Biochemist: The target is a stress-response A/B barrel domain-containing protein from Hyphomicrobiales, possibly just one domain of it. The site is a helical surface with neighbouring loops.

The target sequence is: MIQHCVFLRFKAAVQEAEKQAIYAAIADLKDVVPGMLEVKAGANVSPEGLASGYNDGFIVTFEDEMVRDYYLKHPKHVEVGERIVGATDGGLAGILVFDLAH

The starting design, an 80-residue minibinder, is: QKRFTEEEIEEILEQLRKMGYSPEELEYVRELARKLSAREAMREVYKRNPALGLLMMFIYAMIRSGVPPEQIAEYLKYFQ

Predicted complex (target, then binder):
Amino acid sequence: MIQHCVFLRFKAAVQEAEKQAIYAAIADLKDVVPGMLEVKAGANVSPEGLASGYNDGFIVTFEDEMVRDYYLKHPKHVEVGERIVGATDGGLAGILVFDLAH
Amino acid sequence: QKRFTEEEIEEILEQLRKMGYSPEELEYVRELARKLSAREAMREVYKRNPALGLLMMFIYAMIRSGVPPEQIAEYLKYFQ
């Protein structure tokens, strides 16, 4: 099982509605990615002051690495990825990805 | 647990042949596709050749969605 963790530094001007639209677009991929199991999204609620500006994000649960790779290459994911890059502070620099296998 | 039909196997193999996969790779895919469930076959192919396994997943999804073979071939140019 794969936890695909995506942590985001959104631009200051990005509204909550746009963040939720991005998360909804990610969740919609469940309809076309067999073995995409769950999406959890929201704000970083850690009190430790160790977020380094990554104050929002989402976690996708995949059955395995094959499904994660299929998701990453899916045209609808490519579209949402471009939307995310446009919304993040510094583009790719505002995106931190951590994949946990268990 | 759903298995590929023979028609699905032949369409997958024809698409892969058009993309330039060798007769040896095509026979490997055919053997697994007949032996295993569709998901298991694609996973076993993916383990040996991730690109080939993912291609099988995309082709199969398009076949199940009713995409005609010539349109599938057109979409696959995007993934090269």

How do they meet?

Structural biologist: The structures are modelled, so every effect on binding is a prediction rather than a measurement. On binder helix 3, R39 forms a salt bridge with target E63, R43 pairs with E63 and D64, and Y46 lies against E65, M66 and D69. Binder helix 4 sets L54, M57 and F58 around target Y70, while F79 on helix 5 touches target P75.

Biochemist: What happens with L54F and F58S?

Structural biologist: The design ranks far lower than the start. Binder L54 originally sits among target M66, D69, Y70 and K73, with F58 against Y70, K73 and H74. The variant has no reliable pose. Phenylalanine may crowd one position while serine leaves the other underfilled.

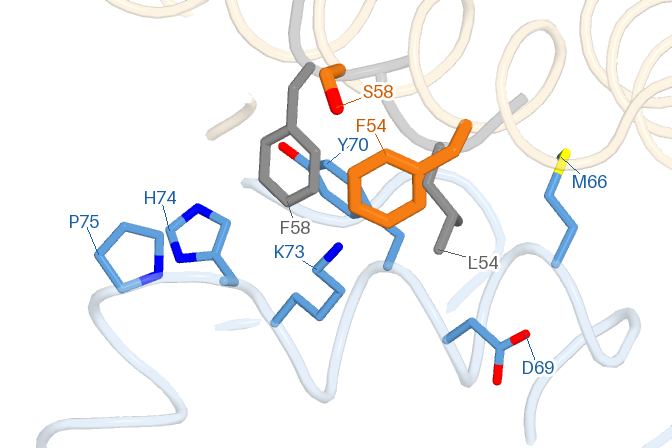
L54F and F58S near target Y70, K73 and H74, with old side chains gray, new ones orange and target residues blue. Throughout, dashed lines are the polar contacts of just the one model drawn; the text follows the consensus of the predictions, so the two can differ.

Biochemist: And A61Y with F79M?

Structural biologist: Predicted affinity is higher, so both carry forward in the current lead. On binder helix 4, A61 only grazes target Y70, whereas tyrosine reaches the target loop at P34. M79 gives up the contact F79 makes with target P75. An aromatic ring against proline is a plausible gain, though neither substitution is tested alone.

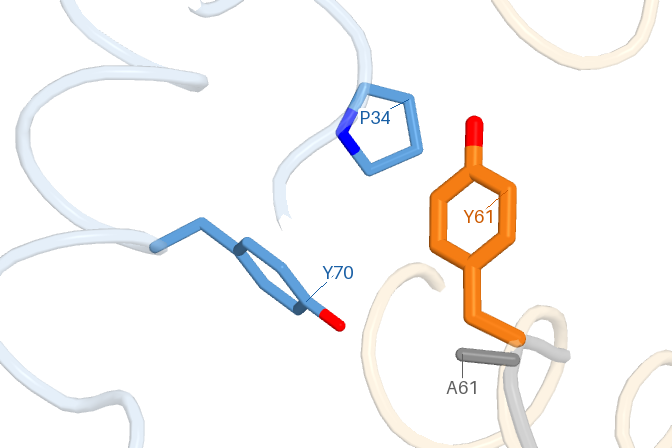
A61Y beside target P34 and Y70.

Biochemist: How about R39L and L54D?

Structural biologist: That ranks far below the current lead. No dependable pose emerges, but leucine cannot keep the salt bridge to target E63, and aspartate would put negative charge near target D69, where binder L54 offers a nonpolar surface. Either could be costly.

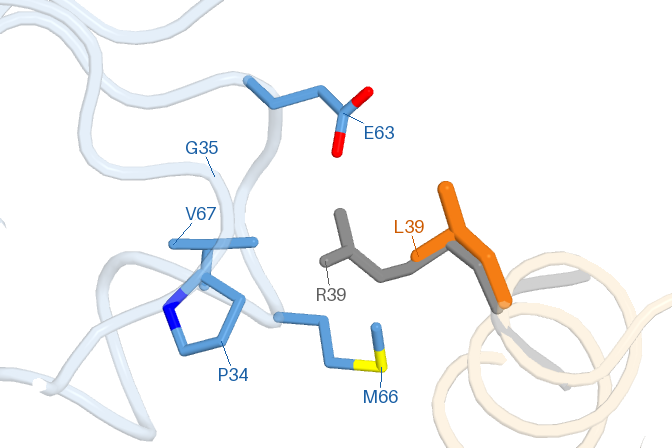
R39L laid onto the earlier design's pose, near target E63, M66 and V67.

Biochemist: What do L54F, F58Y and Y61H do together?

Structural biologist: They give much lower predicted affinity. The lead's helix 4 residues at these positions cover target D69, Y70, K73, H74 and P34. The variant's placement is uncertain, so crowding at binder position 54 is only one possible cause.

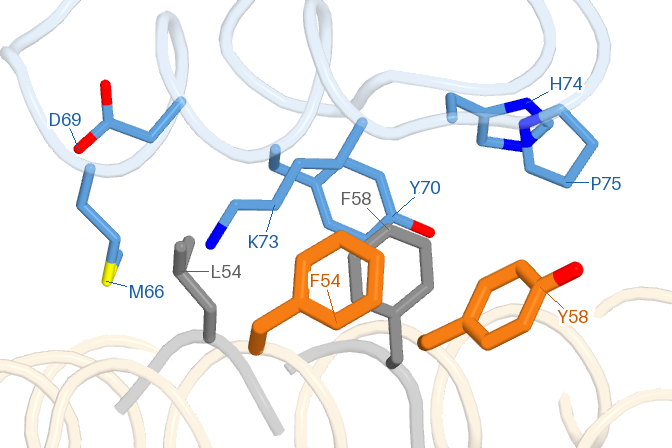
L54F and F58Y with target D69, Y70, K73 and H74.

Biochemist: What about Q1S and F58R?

Structural biologist: This design ranks lower. Binder position 1, in a loop, has no lasting target contact either way. R58 still touches target Y70 and H74 and adds a hydrogen bond to H74, but loses phenylalanine's contact with K73. A flexible, positive side chain may suit that lysine's neighbourhood less than a ring does.

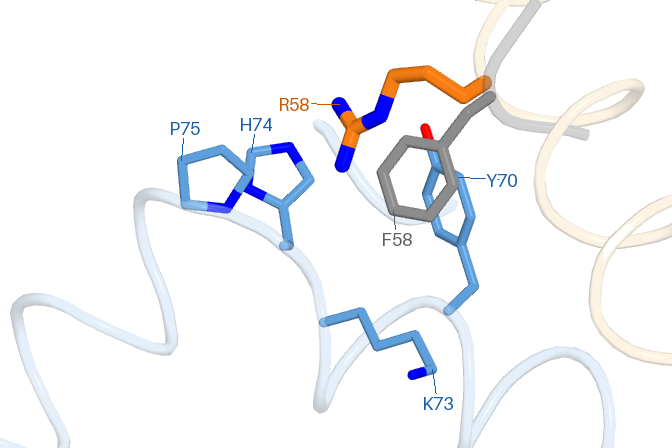
F58R near target Y70, K73 and H74.

Biochemist: Suppose helix 3 takes R39H, M42I and Y46R.

Structural biologist: Predicted affinity is far lower. In the lead, binder R39 pairs with target E63, M42 touches target M66, and Y46 lies along the target helix, hydrogen-bonding to D69. The substitutions may disrupt this whole face, but without a trustworthy pose I cannot say how.

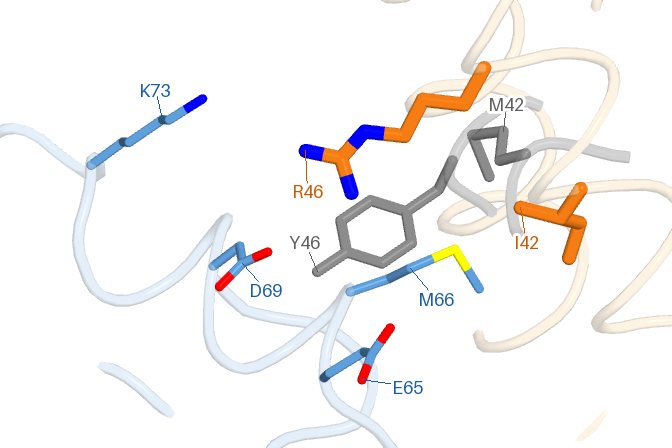
Y46R and M42I beside target E65, M66 and D69.

Biochemist: And R39Y with F58Y?

Structural biologist: It ranks lower than the current lead. Binder Y39 trades the salt bridge with target E63 for a hydrogen bond to D64 and contact with M66 and V67. Binder Y58 stays against target Y70 and H74 and hydrogen-bonds to their backbone, but leaves K73. The new contacts apparently do not repay the losses.

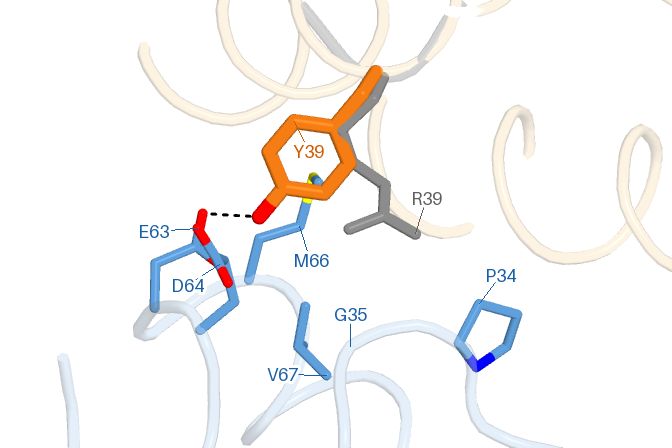
R39Y among target E63, D64, M66 and V67.

Biochemist: How do Y46W and L54I fare?

Structural biologist: Much lower in predicted affinity, and the binder cannot be placed with confidence. Tryptophan is bulkier and lacks the hydroxyl of Y46, which hydrogen-bonds to target D69. Isoleucine branches nearer the backbone than leucine, which could spoil the fit against target Y70 and K73. Staying aromatic or aliphatic does not preserve shape.

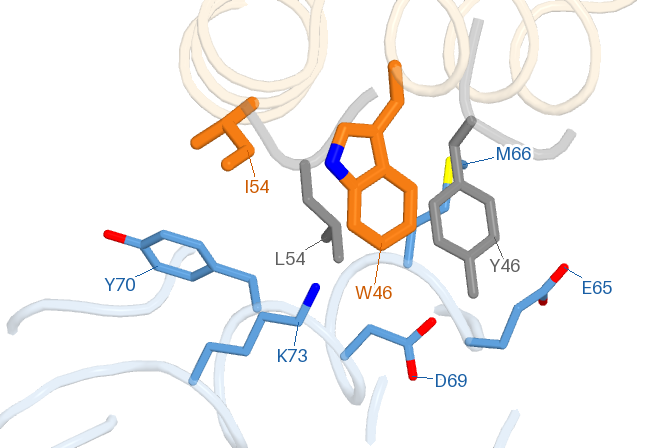
Y46W and L54I near target M66, D69, Y70 and K73.

Biochemist: What comes of M57L and F58D?

Structural biologist: The pair ranks far lower. Binder L57 keeps methionine's contacts with target M66 and Y70. Binder D58 touches Y70 and forms a salt bridge with target K73, but no longer reaches H74. The charge pair probably cannot replace the ring's broad surface, although M57L may contribute too.

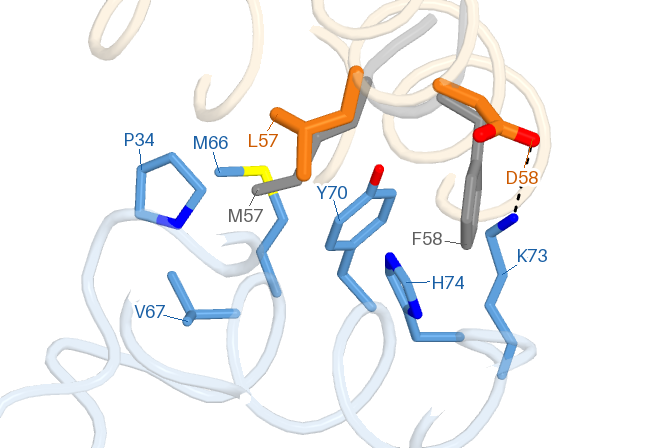
F58D and M57L with target M66, Y70, K73 and H74.

Biochemist: And R43Q plus F58L?

Structural biologist: Predicted affinity is lower, and the pose moves. Binder Q43 hydrogen-bonds to target E65, replacing arginine's contacts with D64 and M66. Binder L58 meets target P34 and Y70, leaving K73 and H74. Elsewhere, binder R39 switches from target E63 to E65, and Y46 loses its hydrogen bond to target D69. New contacts with target V67 and G35 seem not to compensate.

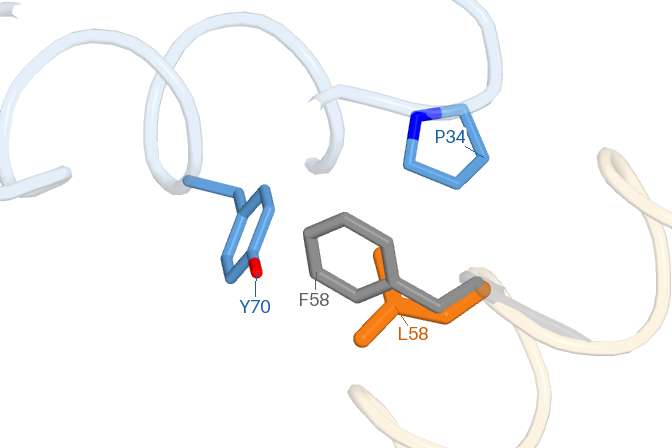
F58L near target P34 and Y70, with the old binder laid onto the new pose.

Biochemist: What about P50K and A51D?

Structural biologist: This design ranks higher and becomes the current lead. Neither original residue, early in binder helix 4, engages the target consistently. Now D51 forms a salt bridge with target K73, and K50 just brushes target D69. The likely benefit is complementary charge added without sacrificing an existing contact residue, though the two effects cannot be separated.

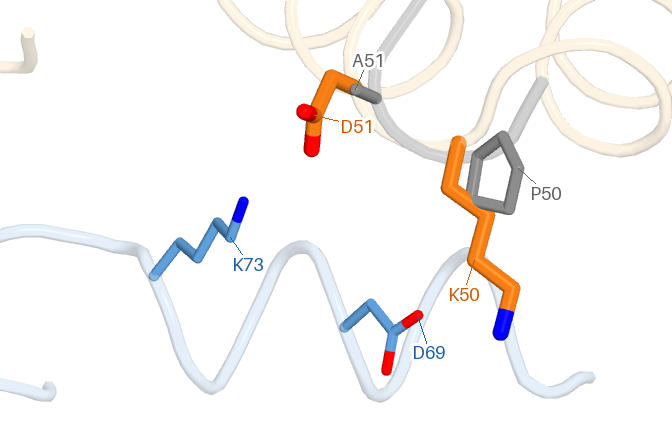
A51D and P50K beside target D69 and K73.

Biochemist: How about S37P, F58H and Y75E?

Structural biologist: Predicted affinity is higher, and all three join the current lead. Binder H58 keeps a ring against target Y70 and H74, dropping K73 but hydrogen-bonding to Y70. Binder Y78 now meets target P75, and M79 meets target Y70 and K73, while R43 loses a salt bridge to target E63. A compact polar ring plausibly suits this partly polar patch. Binder positions 37, in a loop, and 75, on helix 5, have no persistent target contact before or after, but could help indirectly.

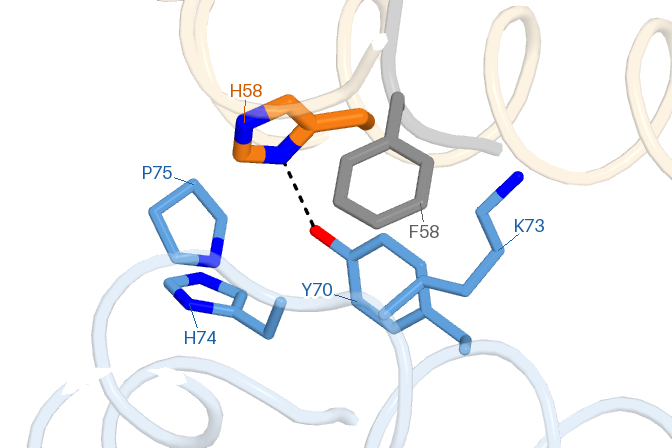
F58H with target Y70, K73, H74 and P75.

Biochemist: What happens with Y46K and M79P?

Structural biologist: The design ranks far lower, with no convincing pose. It removes the tyrosine that rests on target M66 and hydrogen-bonds to D69, and the methionine lying against target Y70 and K73. Lysine's charge might seem suited to D69, but it offers no ring, and proline may distort the end of binder helix 5.

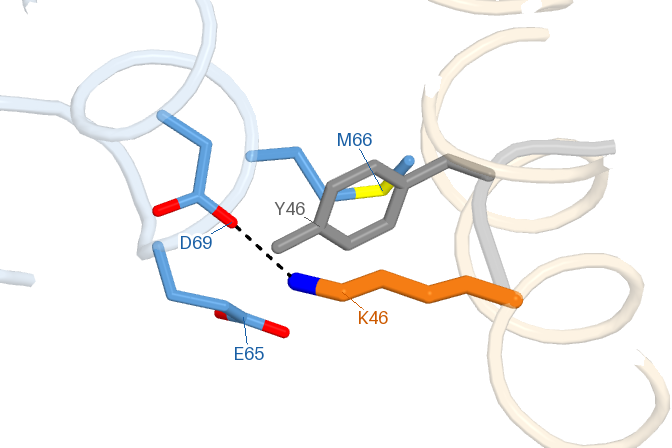
Y46K near target E65, M66 and D69.

Biochemist: And L54M with Y78V?

Structural biologist: Predicted affinity is much lower. Binder M54 touches target D69, Y70 and K73 just as leucine does, but V78 no longer reaches target P75, and H58 loses contact with target H74. Methionine may subtly change how helix 4 sits, though the contacts do not fully explain so large a drop.

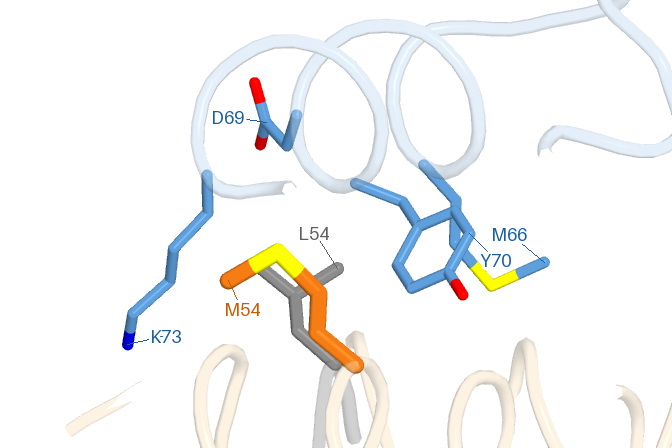
L54M among target M66, D69, Y70 and K73.

Biochemist: What do E25D and Y78K do?

Structural biologist: Predicted affinity is essentially unchanged, so the current lead stays. Position 25, on binder helix 2, has no regular target partner with either acid. K78 gives up target P75, and binder M79 loses target Y70. Those contacts look dispensable here, which points toward L54M in the previous design without proving it.

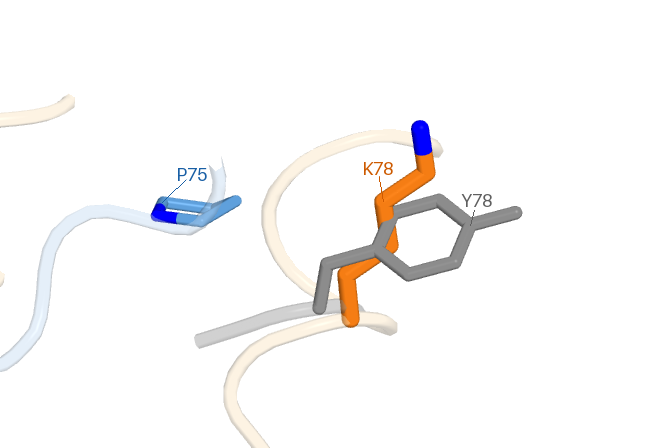
Y78K beside target P75.

Biochemist: And E25D with H58R?

Structural biologist: That one ranks lower. Binder R58 still touches target Y70 but loses the hydrogen bond and the H74 contact, while binder Y78 and M79 lose their contacts with target P75, Y70 and K73. Since D25 stays off the interface and seems tolerated in the previous design, arginine is the likelier cause.

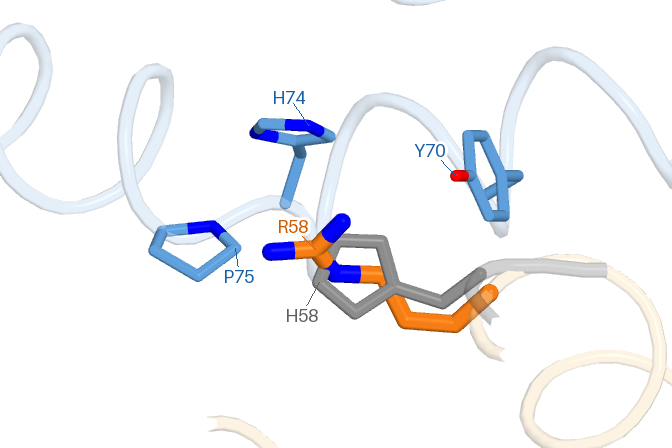
H58R near target Y70, H74 and P75.

Biochemist: How do L54R and Y78L compare?

Structural biologist: They rank far below the current lead. Binder R54 keeps only target K73, losing D69 and Y70, and L78 misses target P75. The salt bridge from binder D51 disappears, as do the M79 contacts. A positive charge beside target K73 may unsettle the whole patch.

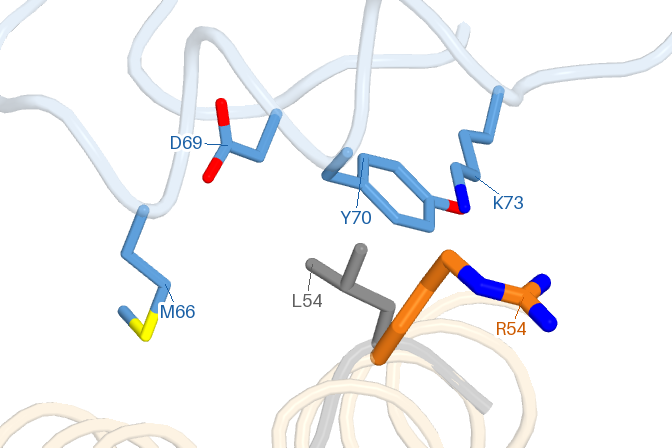
L54R with target M66, D69, Y70 and K73.

Biochemist: What about L54K and Y61P?

Structural biologist: Predicted affinity is far lower, and the pose is unresolved. Lysine puts charge where leucine fits against target D69, Y70 and K73. Proline removes the ring touching target P34 and Y70 and may kink binder helix 4. Either could account for the drop.

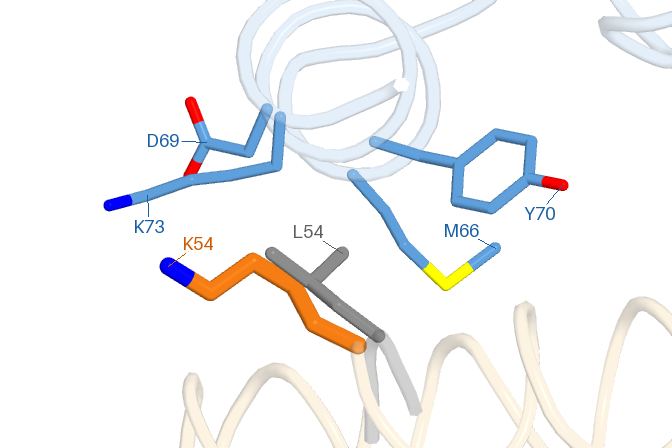
L54K near target M66, D69, Y70 and K73.

Biochemist: Which design is best overall?

Structural biologist: The current lead, carrying S37P, P50K, A51D, F58H, A61Y, Y75E and F79M. It ranks far higher than the start, and its interface is modelled with confidence.

Its sequence is: QKRFTEEEIEEILEQLRKMGYSPEELEYVRELARKLPAREAMREVYKRNKDLGLLMMHIYYMIRSGVPPEQIAEELKYMQ

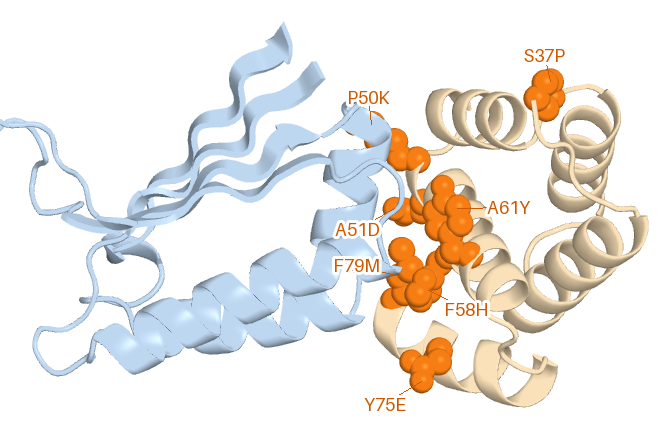
The whole final complex, with the target pale blue, the binder pale orange and side chains that differ from the start as orange spheres.

Biochemist: So what does this target want from a binder?

Structural biologist: On binder helix 3, the predictions favor arginines at 39 and 43 for target E63 and D64, and tyrosine at 46 to cover target M66 and hydrogen-bond to D69. On helix 4, they favor leucine at 54 and methionine at 57 against target Y70, with a compact ring at 58, histidine in the best design, meeting Y70 and H74. Around that core, they favor aspartate at 51 for target K73 and tyrosine at 61 for target P34. The helix 5 contacts from Y78 and M79 appear less important.

They disfavor designs that replace L54, even with another hydrophobic residue, give up Y46 or those arginines, remove the ring at 58, or put proline at helical contact positions. Because the substitutions come in groups, each preference is an inference, but the overall predicted pattern is to preserve the core's shape and add complementary contacts at its rim.